# Mutating an antibody Fv against an HMA domain

The target is an HMA (heavy-metal-associated) domain-containing protein from Gemmatimonadota, and the sequence used here may represent a single domain of it.

Target sequence: MAEPKECGCHVRPLEPKAVPPDRATVTACLAVWGMGCPNCATRVRNALVGLQGVAATYVSLAPPIASVRYDPASVTESDLIAAVAGAAAGTSHEYWARILL

The binder is an antibody Fv composed of VH and VL chains.

Starting design: VH: EVQLQESGPSLVKPSQTLSLTCSVTGDSVTSLDWSWIRKFPGNKLEYMGYISYSGQTYYHPSLKSRISITRDTSKNQHYLQLSSVTTEDTATYYCANLPRGYWGEGTLVTVSA VL: DIVLTQSPATLSVTPGDSVSLSCRASQSISSLLHWYQQKSHESPRLLIKYATTLVSGIPSRFSGSGSGTDFTLSINSVETEDFGMYFCQQRLELPLTFGGGTKLEIK

Predicted complex (target, then binder):
């Protein structure tokens, strides 16, 4: 059984892309479904931080949430939701997000 | 390869609780997420909810007051309970792991007086 | 909830014909769209993941295209085993939703 779970596959954390320091940023908090291990959390984090305009991302497994600071002129809330859902591509898992508040 | 099989009563009376079991063989249920989907007469599919391998659940909002999805990892089983059923709950019920495309054979549940 | 509208509802063809099935989403879902086949008395069978990725073991006559709101499943040279129902499913957000289906039937 091999594929011991994608949780057994290491996922390297990506670095955030540069956001000019004078750009206004906002923070979104997302409820996230489907993460069950640290590799899942890193995969979701990487998908969010890989968006152009995301300055910082924090992903927690318990409670399962993501906090994303981003430039709303460059990234929309819909882009954040799609990034989380797309992070599952190539894995045996599924992730979903909903904006909190 | 993973195989899923639904089991439970095929006839349930209105106002009772529909209870189904999904039995999984071949792979550990603790490593996979499991969804319940139903197909109504007329070929409409409805995603009912899921339970993750870590135990996190999601329920469709229209069912949230009536649905429970649970699991027993020692038996490689997960369970659907749907309370207060009406004839509108008549459907074929499937358990599935959607990312890998694993579906059970489906079980028709008829809700009738 | 994201609504998926499939058209046509029924498509009658002769084996050997090539066909395209449409799925339209009520909002952009990026490429987060899966396609399923379901034959009578069988469970759904996953054909295409993420709009375009053919699942291992599915014949190459199936292909998917589209992004955003408009998606297409194409079958080149329909074979007799291809008749049945086809459903699209969005994977952007919960609750996951399915289209109403297209019935592919023999003319």
């Amino acid at each position: 059984m091999a594929e011991p779970k994608e949780c057994g596959c290491h996922v390297r954390p990506l670095e955030p892309k540069a956001v000019p320091p004078d750009r206004a940023t906002v923070t979104a908090c997302l409820a996230v479904w489907g993460m069950g291990c640290p590799n899942c959390a890193t995969r979701v984090r990487n998908a969010l931080v890989g968006l152009q305009g995301v300055a910082a991302t924090y992903v927690s497994l318990a409670p399962p949430i993501a906090s994303v600071r981003y430039d709303p002129a460059s990234v929309t809330e819909s882009d954040l939701i799609a990034a989380v859902a797309g992070a599952a591509a190539g894995t045996s898992h599924e992730y979903w997000a909903r904006i909190l508040l | 390869e993973v195989q899923l099989q639904e089991s439970g009563p095929s006839l349930v009376k209105p106002s009772q609780t529909l209870s189904l079991t999904c039995s999984v063989t071949g792979d550990s249920v603790t490593s996979l997420d499991w969804s319940w989907i139903r197909k109504f007469p007329g070929n409409k599919l409805e995603y009912m909810g899921y339970i993750s391998y870590s135990g996190q659940t999601y329920y469709h909002p229209s069912l949230k007051s009536r649905i429970s999805i649970t699991r027993d990892t020692s038996k490689n089983q997960h369970y659907l309970q749907l309370s207060s059923v009406t004839t509108e709950d008549t459907a074929t019920y499937y358990c599935a792991n959607l990312p890998r495309g694993y579906w059970g054979e489906g079980t028709l549940v008829t809700v009738s007086a | 909830d994201i609504v998926l509208t499939q058209s046509p509802a029924t498509l009658s063809v002769t084996p050997g014909d090539s066909v395209s099935l449409s799925c339209r989403a009520s909002q952009s879902i990026s490429s987060l769209l899966h396609w399923y086949q379901q034959k009578s008395h069988e469970s759904p069978r996953l054909l295409i993941k993420y709009a375009t990725t053919l699942v291992s073991g599915i014949p190459s006559r199936f292909s998917g295209s589209g992004s955003g709101t408009d998606f297409t499943l194409s079958i080149n040279s329909v074979e007799t085993e291809d008749f049945g129902m086809y459903f699209c499913q969005q994977r952007l957000e919960l609750p996951l939703t399915f289209g109403g289906g297209t019935k592919l039937e023999i003319k």

Residues are numbered sequentially along each chain, not by an antibody convention. The site on the target includes strand residues V32, W33 and W96, helical residues I81, A82 and A85, and loop residues G34 to C37, A89 and T91 to E94. All structures and outcomes are computed rather than measured, with each effect judged by comparing the scores of predicted interfaces. Each step mutates the working design, meaning the best design so far.

Step 1. VH Q56N is predicted to bind far worse than the starting design. The glutamine, in CDR-H2, hydrogen bonds to the backbone of target V32 and G34 and rests against target W33. Asparagine keeps the amide but is one methylene shorter, and the variant cannot be placed on the target with confidence. Backbone partners have little freedom to move toward a shorter side chain, so the likely problem is reach.

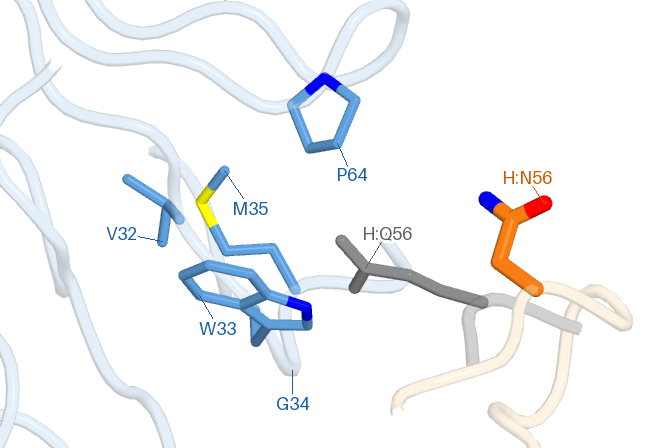
VH Q56N laid onto the earlier design's pose, with the old side chain gray, the new one orange and target residues, including V32, W33 and G34, blue. Each close-up shows one of several predicted models, with close polar atoms joined by dashes; the text counts only contacts that most of the models share.

Step 2. VH Y58K is strongly disfavored by the calculation. This CDR-H2 tyrosine lies against target W33, whereas the lysine variant yields no reliable complex. A flexible, charged chain is probably a poor substitute for an aromatic ring beside the broad face of an indole.

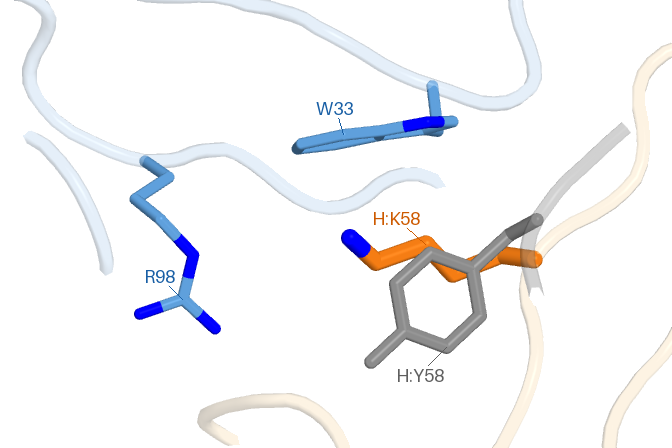
VH Y58K with target W33 and R98.

Step 3. VL L32G gives a much poorer predicted binder. The CDR-L1 leucine covers target A82 and A85, and with glycine the binding arrangement becomes uncertain. The small alanines leave room on the helix for a larger nonpolar partner, which glycine, lacking a side chain, presumably cannot supply.

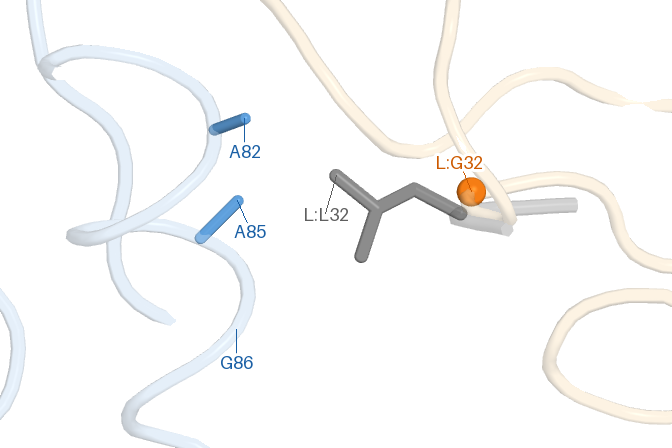
VL L32G with target A82, A85 and G86.

Step 4. VH Y50H is far inferior by the score. In CDR-H2, the tyrosine contacts target W33 and W96 and hydrogen bonds to the backbone of target G34. The histidine variant has no dependable pose. Although aromatic, its ring is smaller and more polar, and may cover the tryptophans too poorly.

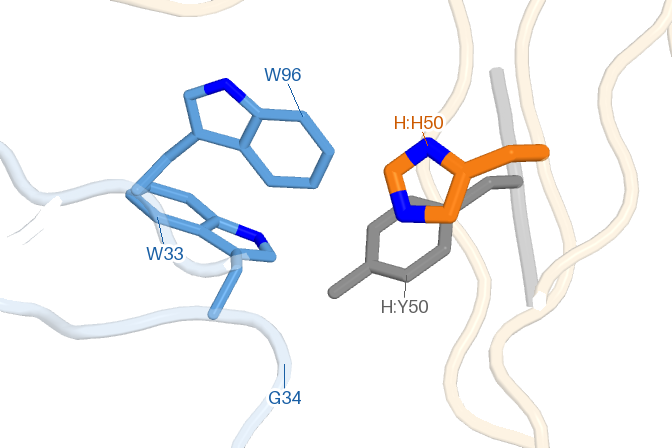
VH Y50H with target W33, G34 and W96.

Step 5. VH Q56R is predicted to be highly deleterious. No convincing complex replaces the one in which glutamine bonds to target V32 and G34. Arginine has ample length, but it is bulkier and charged, and its side chain only donates hydrogen bonds, whereas an amide also accepts them. Together with step 1, this suggests that both length and end group matter.

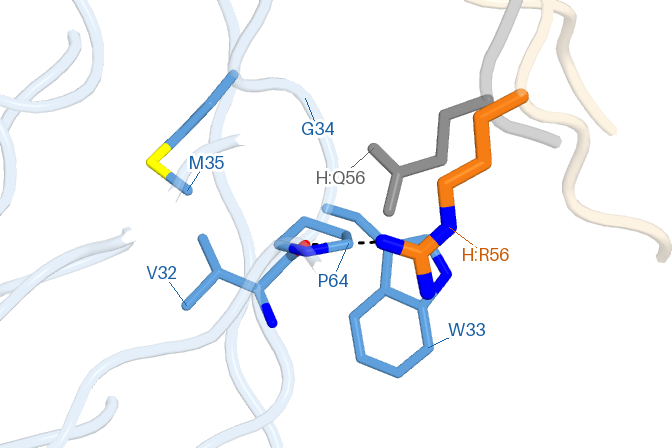
VH Q56R with target V32 to M35 and P64.

Step 6. VH S35H is predicted to bind far better and is adopted into the working design. The CDR-H1 serine makes no consistent contact with the target. Histidine reaches farther, hydrogen bonding to target E94 and packing against both E94 and W96. A polar ring suits a spot where a carboxylate adjoins an indole, which plausibly explains the gain.

The neighbors change too. VH D33 now touches target E94, bringing two negative charges close, and VH Y50 loses its hydrogen bond to target G34. Any cost of these changes is outweighed in the calculation.

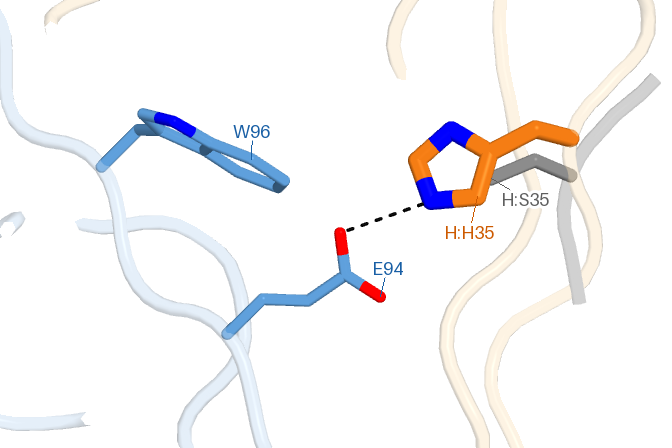
VH S35H with target E94 and W96.

Step 7. VL L94M is a much poorer predicted binder than the new working design. The CDR-L3 leucine sits against target W33 and W96, while the methionine variant cannot be positioned reliably. Both residues are hydrophobic and similar in size, so the difference probably lies in shape: branched leucine may fit the rings more snugly than a linear, flexible chain.

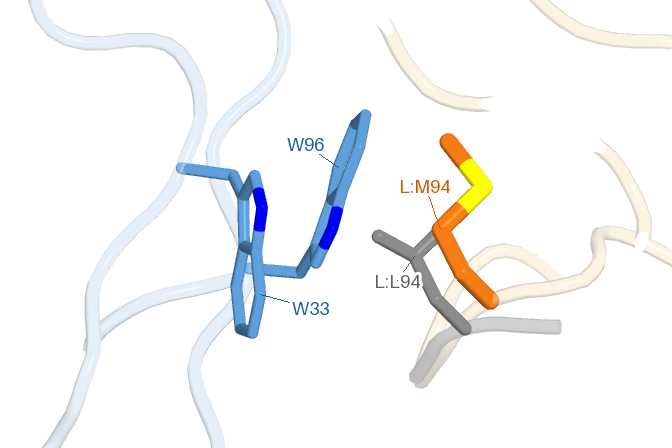
VL L94M with target W33 and W96.

Step 8. VH S54I is predicted to be roughly neutral and is not retained. The CDR-H2 serine only grazes target M35 and G36, and isoleucine makes a firmer contact with G36. A glycine in a loop offers little nonpolar surface to bury, which may be why the added contact brings no clear advantage.

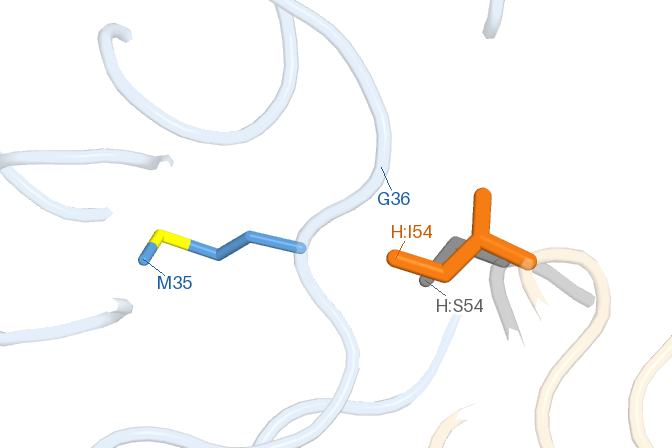
VH S54I with target M35 and G36.

Step 9. VH Q56T is heavily disfavored by the calculation. Glutamine still bonds to target V32 and G34 in the working design, but the threonine variant has no well-defined binding mode. Its hydroxyl can form hydrogen bonds, yet probably lies too close to its own backbone to span the same gap.

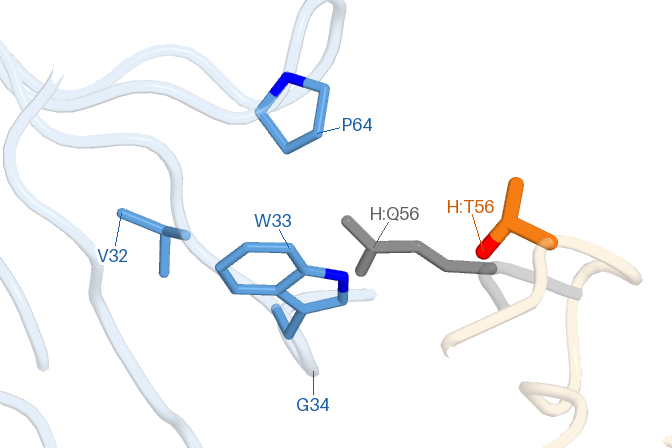
VH Q56T laid onto the earlier design's pose, with target V32, W33, G34 and P64.

Step 10. With VH Q56V, the Fv is again predicted to bind far worse. Valine resembles threonine in shape but has no polar group to offer target V32 and G34, and no trustworthy complex emerges. Hydrophobicity beside target W33 appears unable to replace a long side chain ending in an amide.

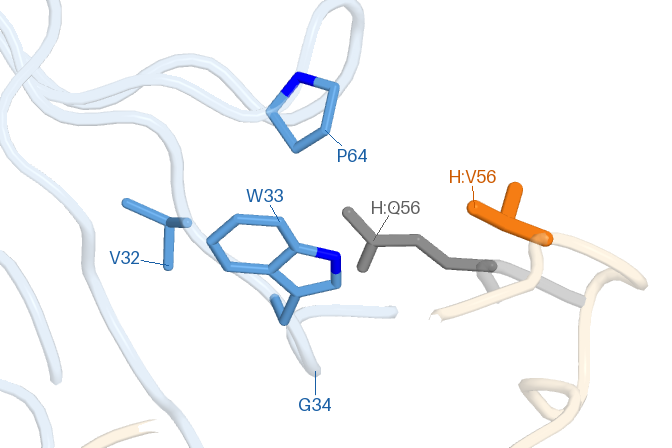
VH Q56V laid onto the earlier design's pose, with target V32, W33, G34 and P64.

Step 11. VH Y58P is predicted to be severely deleterious. It removes the ring that meets target W33 and leaves the placement of the Fv in doubt. Proline may also distort the local backbone, but the similar result with lysine points to lost aromatic packing as the simplest shared cause.

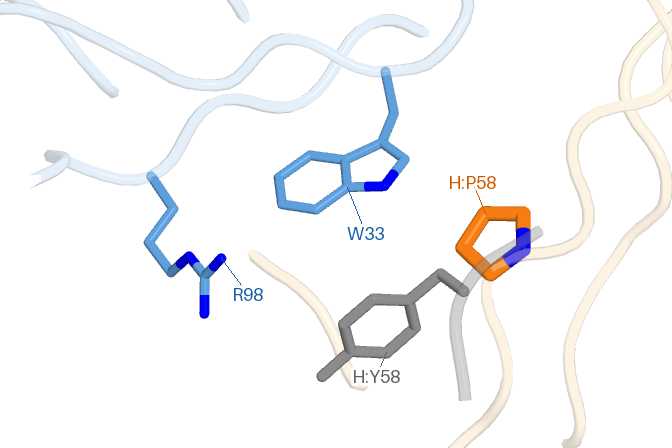
VH Y58P with target W33 and R98.

Step 12. VH S28T is about equal to the working design by the score and is set aside. Neither residue at this CDR-H1 position makes a persistent target contact. Elsewhere, VH Y50 regains its hydrogen bond to the backbone of target G34. The unchanged outcome suggests that this bond contributes little, consistent with step 6.

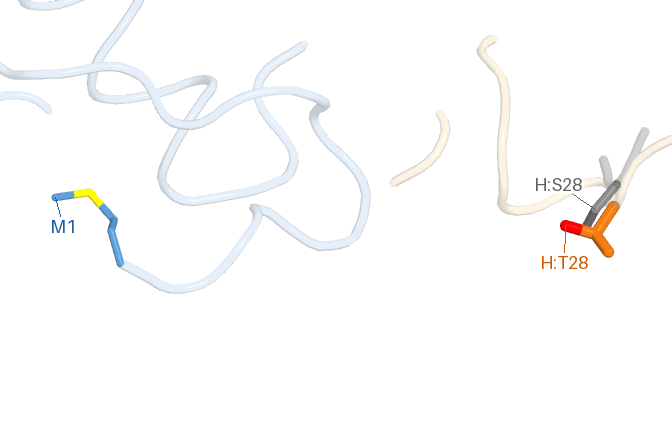
VH S28T with target M1.

Step 13. VL L32G, now tested alongside VH S35H, is once more predicted to bind far worse. This time the complex can be inspected. Glycine loses the contacts with target A82 and A85, VL Y50 no longer meets target A89, and VH D33 and H35 stop packing against target E94. A new contact between VL E93 and target I81 does not compensate. The leucine thus seems to help seat both chains.

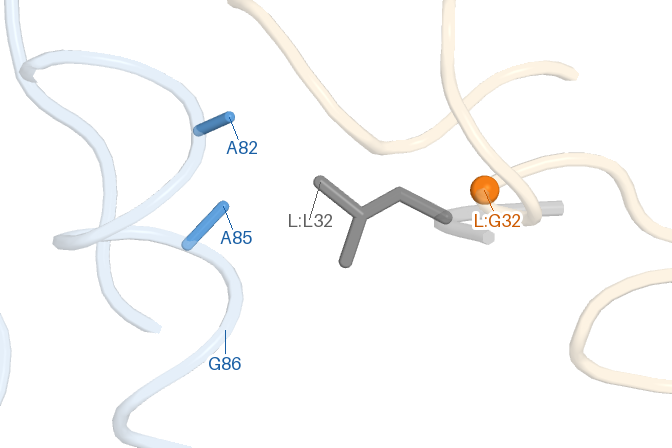
VL L32G with target A82, A85 and G86.

Step 14. VH Y50E is far inferior to the working design by the score. Packing against target W33 and W96 gives way to a carboxylate close to the like charge of target E94. The pose shifts, VH D33 loses its packing with target E94, and VH H35 loses its packing with target E94 and W96. Repulsion probably adds to the loss of the large ring, a loss shared with the histidine variant.

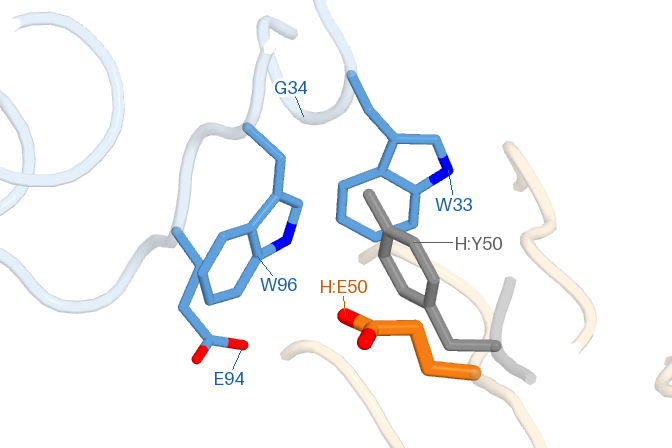
VH Y50E with target W33, G34, E94 and W96.

Step 15. VH W34I is favored by the calculation and joins VH S35H in the working design. Neither tryptophan nor isoleucine at this CDR-H1 position has a steady hold on the target, so direct contacts do not explain the result. A smaller side chain might adjust how the adjacent VH D33 and H35 are presented, but this is conjecture.

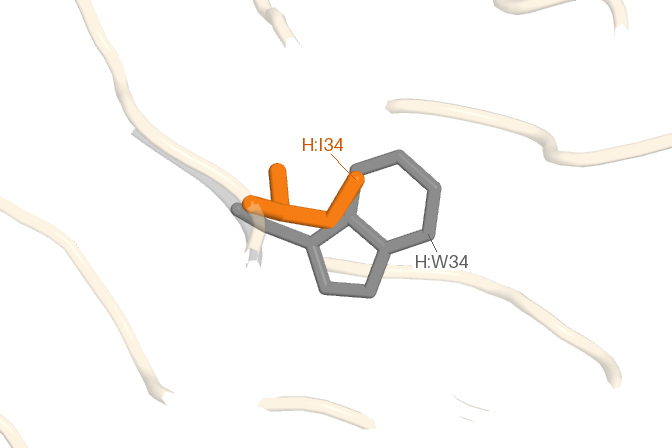
VH W34I, with no target residue near enough to be drawn.

Step 16. VH S54G leaves predicted binding essentially unchanged, and serine stays. In the current working design, the serine hydrogen bonds to the backbone of target M35, while glycine makes no lasting contact. Since isoleucine is also neutral, this position appears to contribute little, perhaps because water can satisfy the same backbone group.

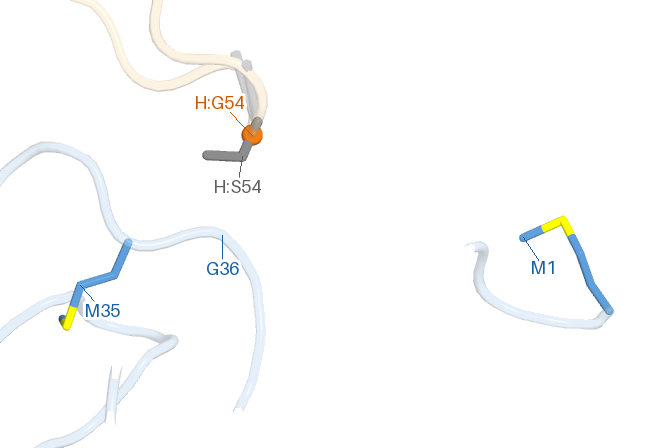
VH S54G with target M1, M35 and G36.

Step 17. VL R91L produces a far poorer predicted binder. The CDR-L3 arginine forms a salt bridge with target E94, lies against target W96, and hydrogen bonds to W96 through its own backbone. With leucine, no pose is predicted with confidence. Leucine could in principle keep the backbone bond and some packing, so the missing positive charge is the likeliest cause, especially with VH D33 also near target E94.

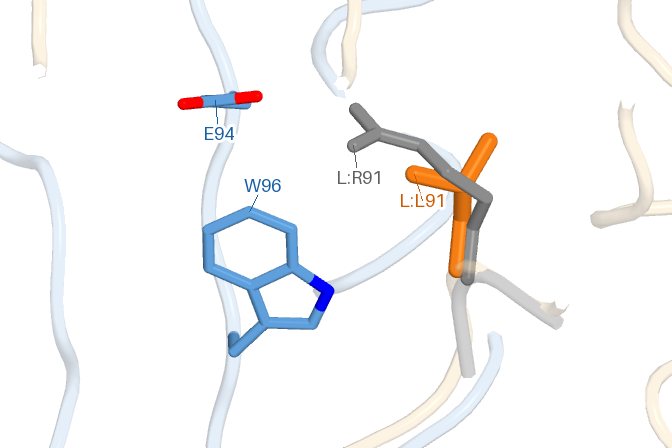
VL R91L laid onto the earlier design's pose, with target E94 and W96.

The best design overall carries VH W34I and VH S35H, with VL unchanged. It is predicted to bind far better than the starting design, and its interface is modelled with confidence.

Final design: VH: EVQLQESGPSLVKPSQTLSLTCSVTGDSVTSLDIHWIRKFPGNKLEYMGYISYSGQTYYHPSLKSRISITRDTSKNQHYLQLSSVTTEDTATYYCANLPRGYWGEGTLVTVSA VL: DIVLTQSPATLSVTPGDSVSLSCRASQSISSLLHWYQQKSHESPRLLIKYATTLVSGIPSRFSGSGSGTDFTLSINSVETEDFGMYFCQQRLELPLTFGGGTKLEIK

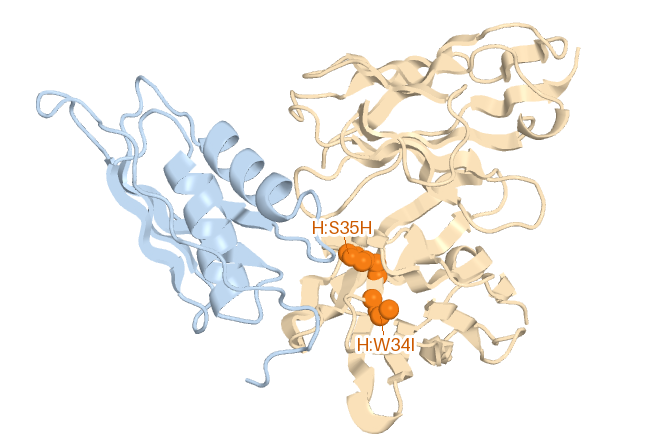
The whole final complex, with the target pale blue, the binder pale orange and the side chains that differ from the start as orange spheres.

The predictions favor a binder organized around target W33, W96 and E94. Beside the tryptophans, they prefer large aromatic rings, with VH Y58 on target W33 and VH Y50 on target W96, and the branched VL L94 against both. At target E94, they favor the positive charge of VL R91 and the hydrogen-bonding ring of VH H35, each of which also touches target W96. The backbone of target V32 and G34 is best served by the long amide of VH Q56, and the helical target A82 and A85 by the nonpolar bulk of VL L32. VH Y53 and VL Y50, L92 and L96 also make contacts, although their importance is untested.

Away from direct contact, isoleucine is favored over tryptophan at VH 34, while VH 28 and 54 tolerate the mutations tried without predicted gain. The predictions argue against shortening or charging VH 56, giving up either tyrosine beside the tryptophans, trading VL L94 for a flexible chain, removing the side chain of VL L32, neutralizing VL R91, or placing another acid near target E94.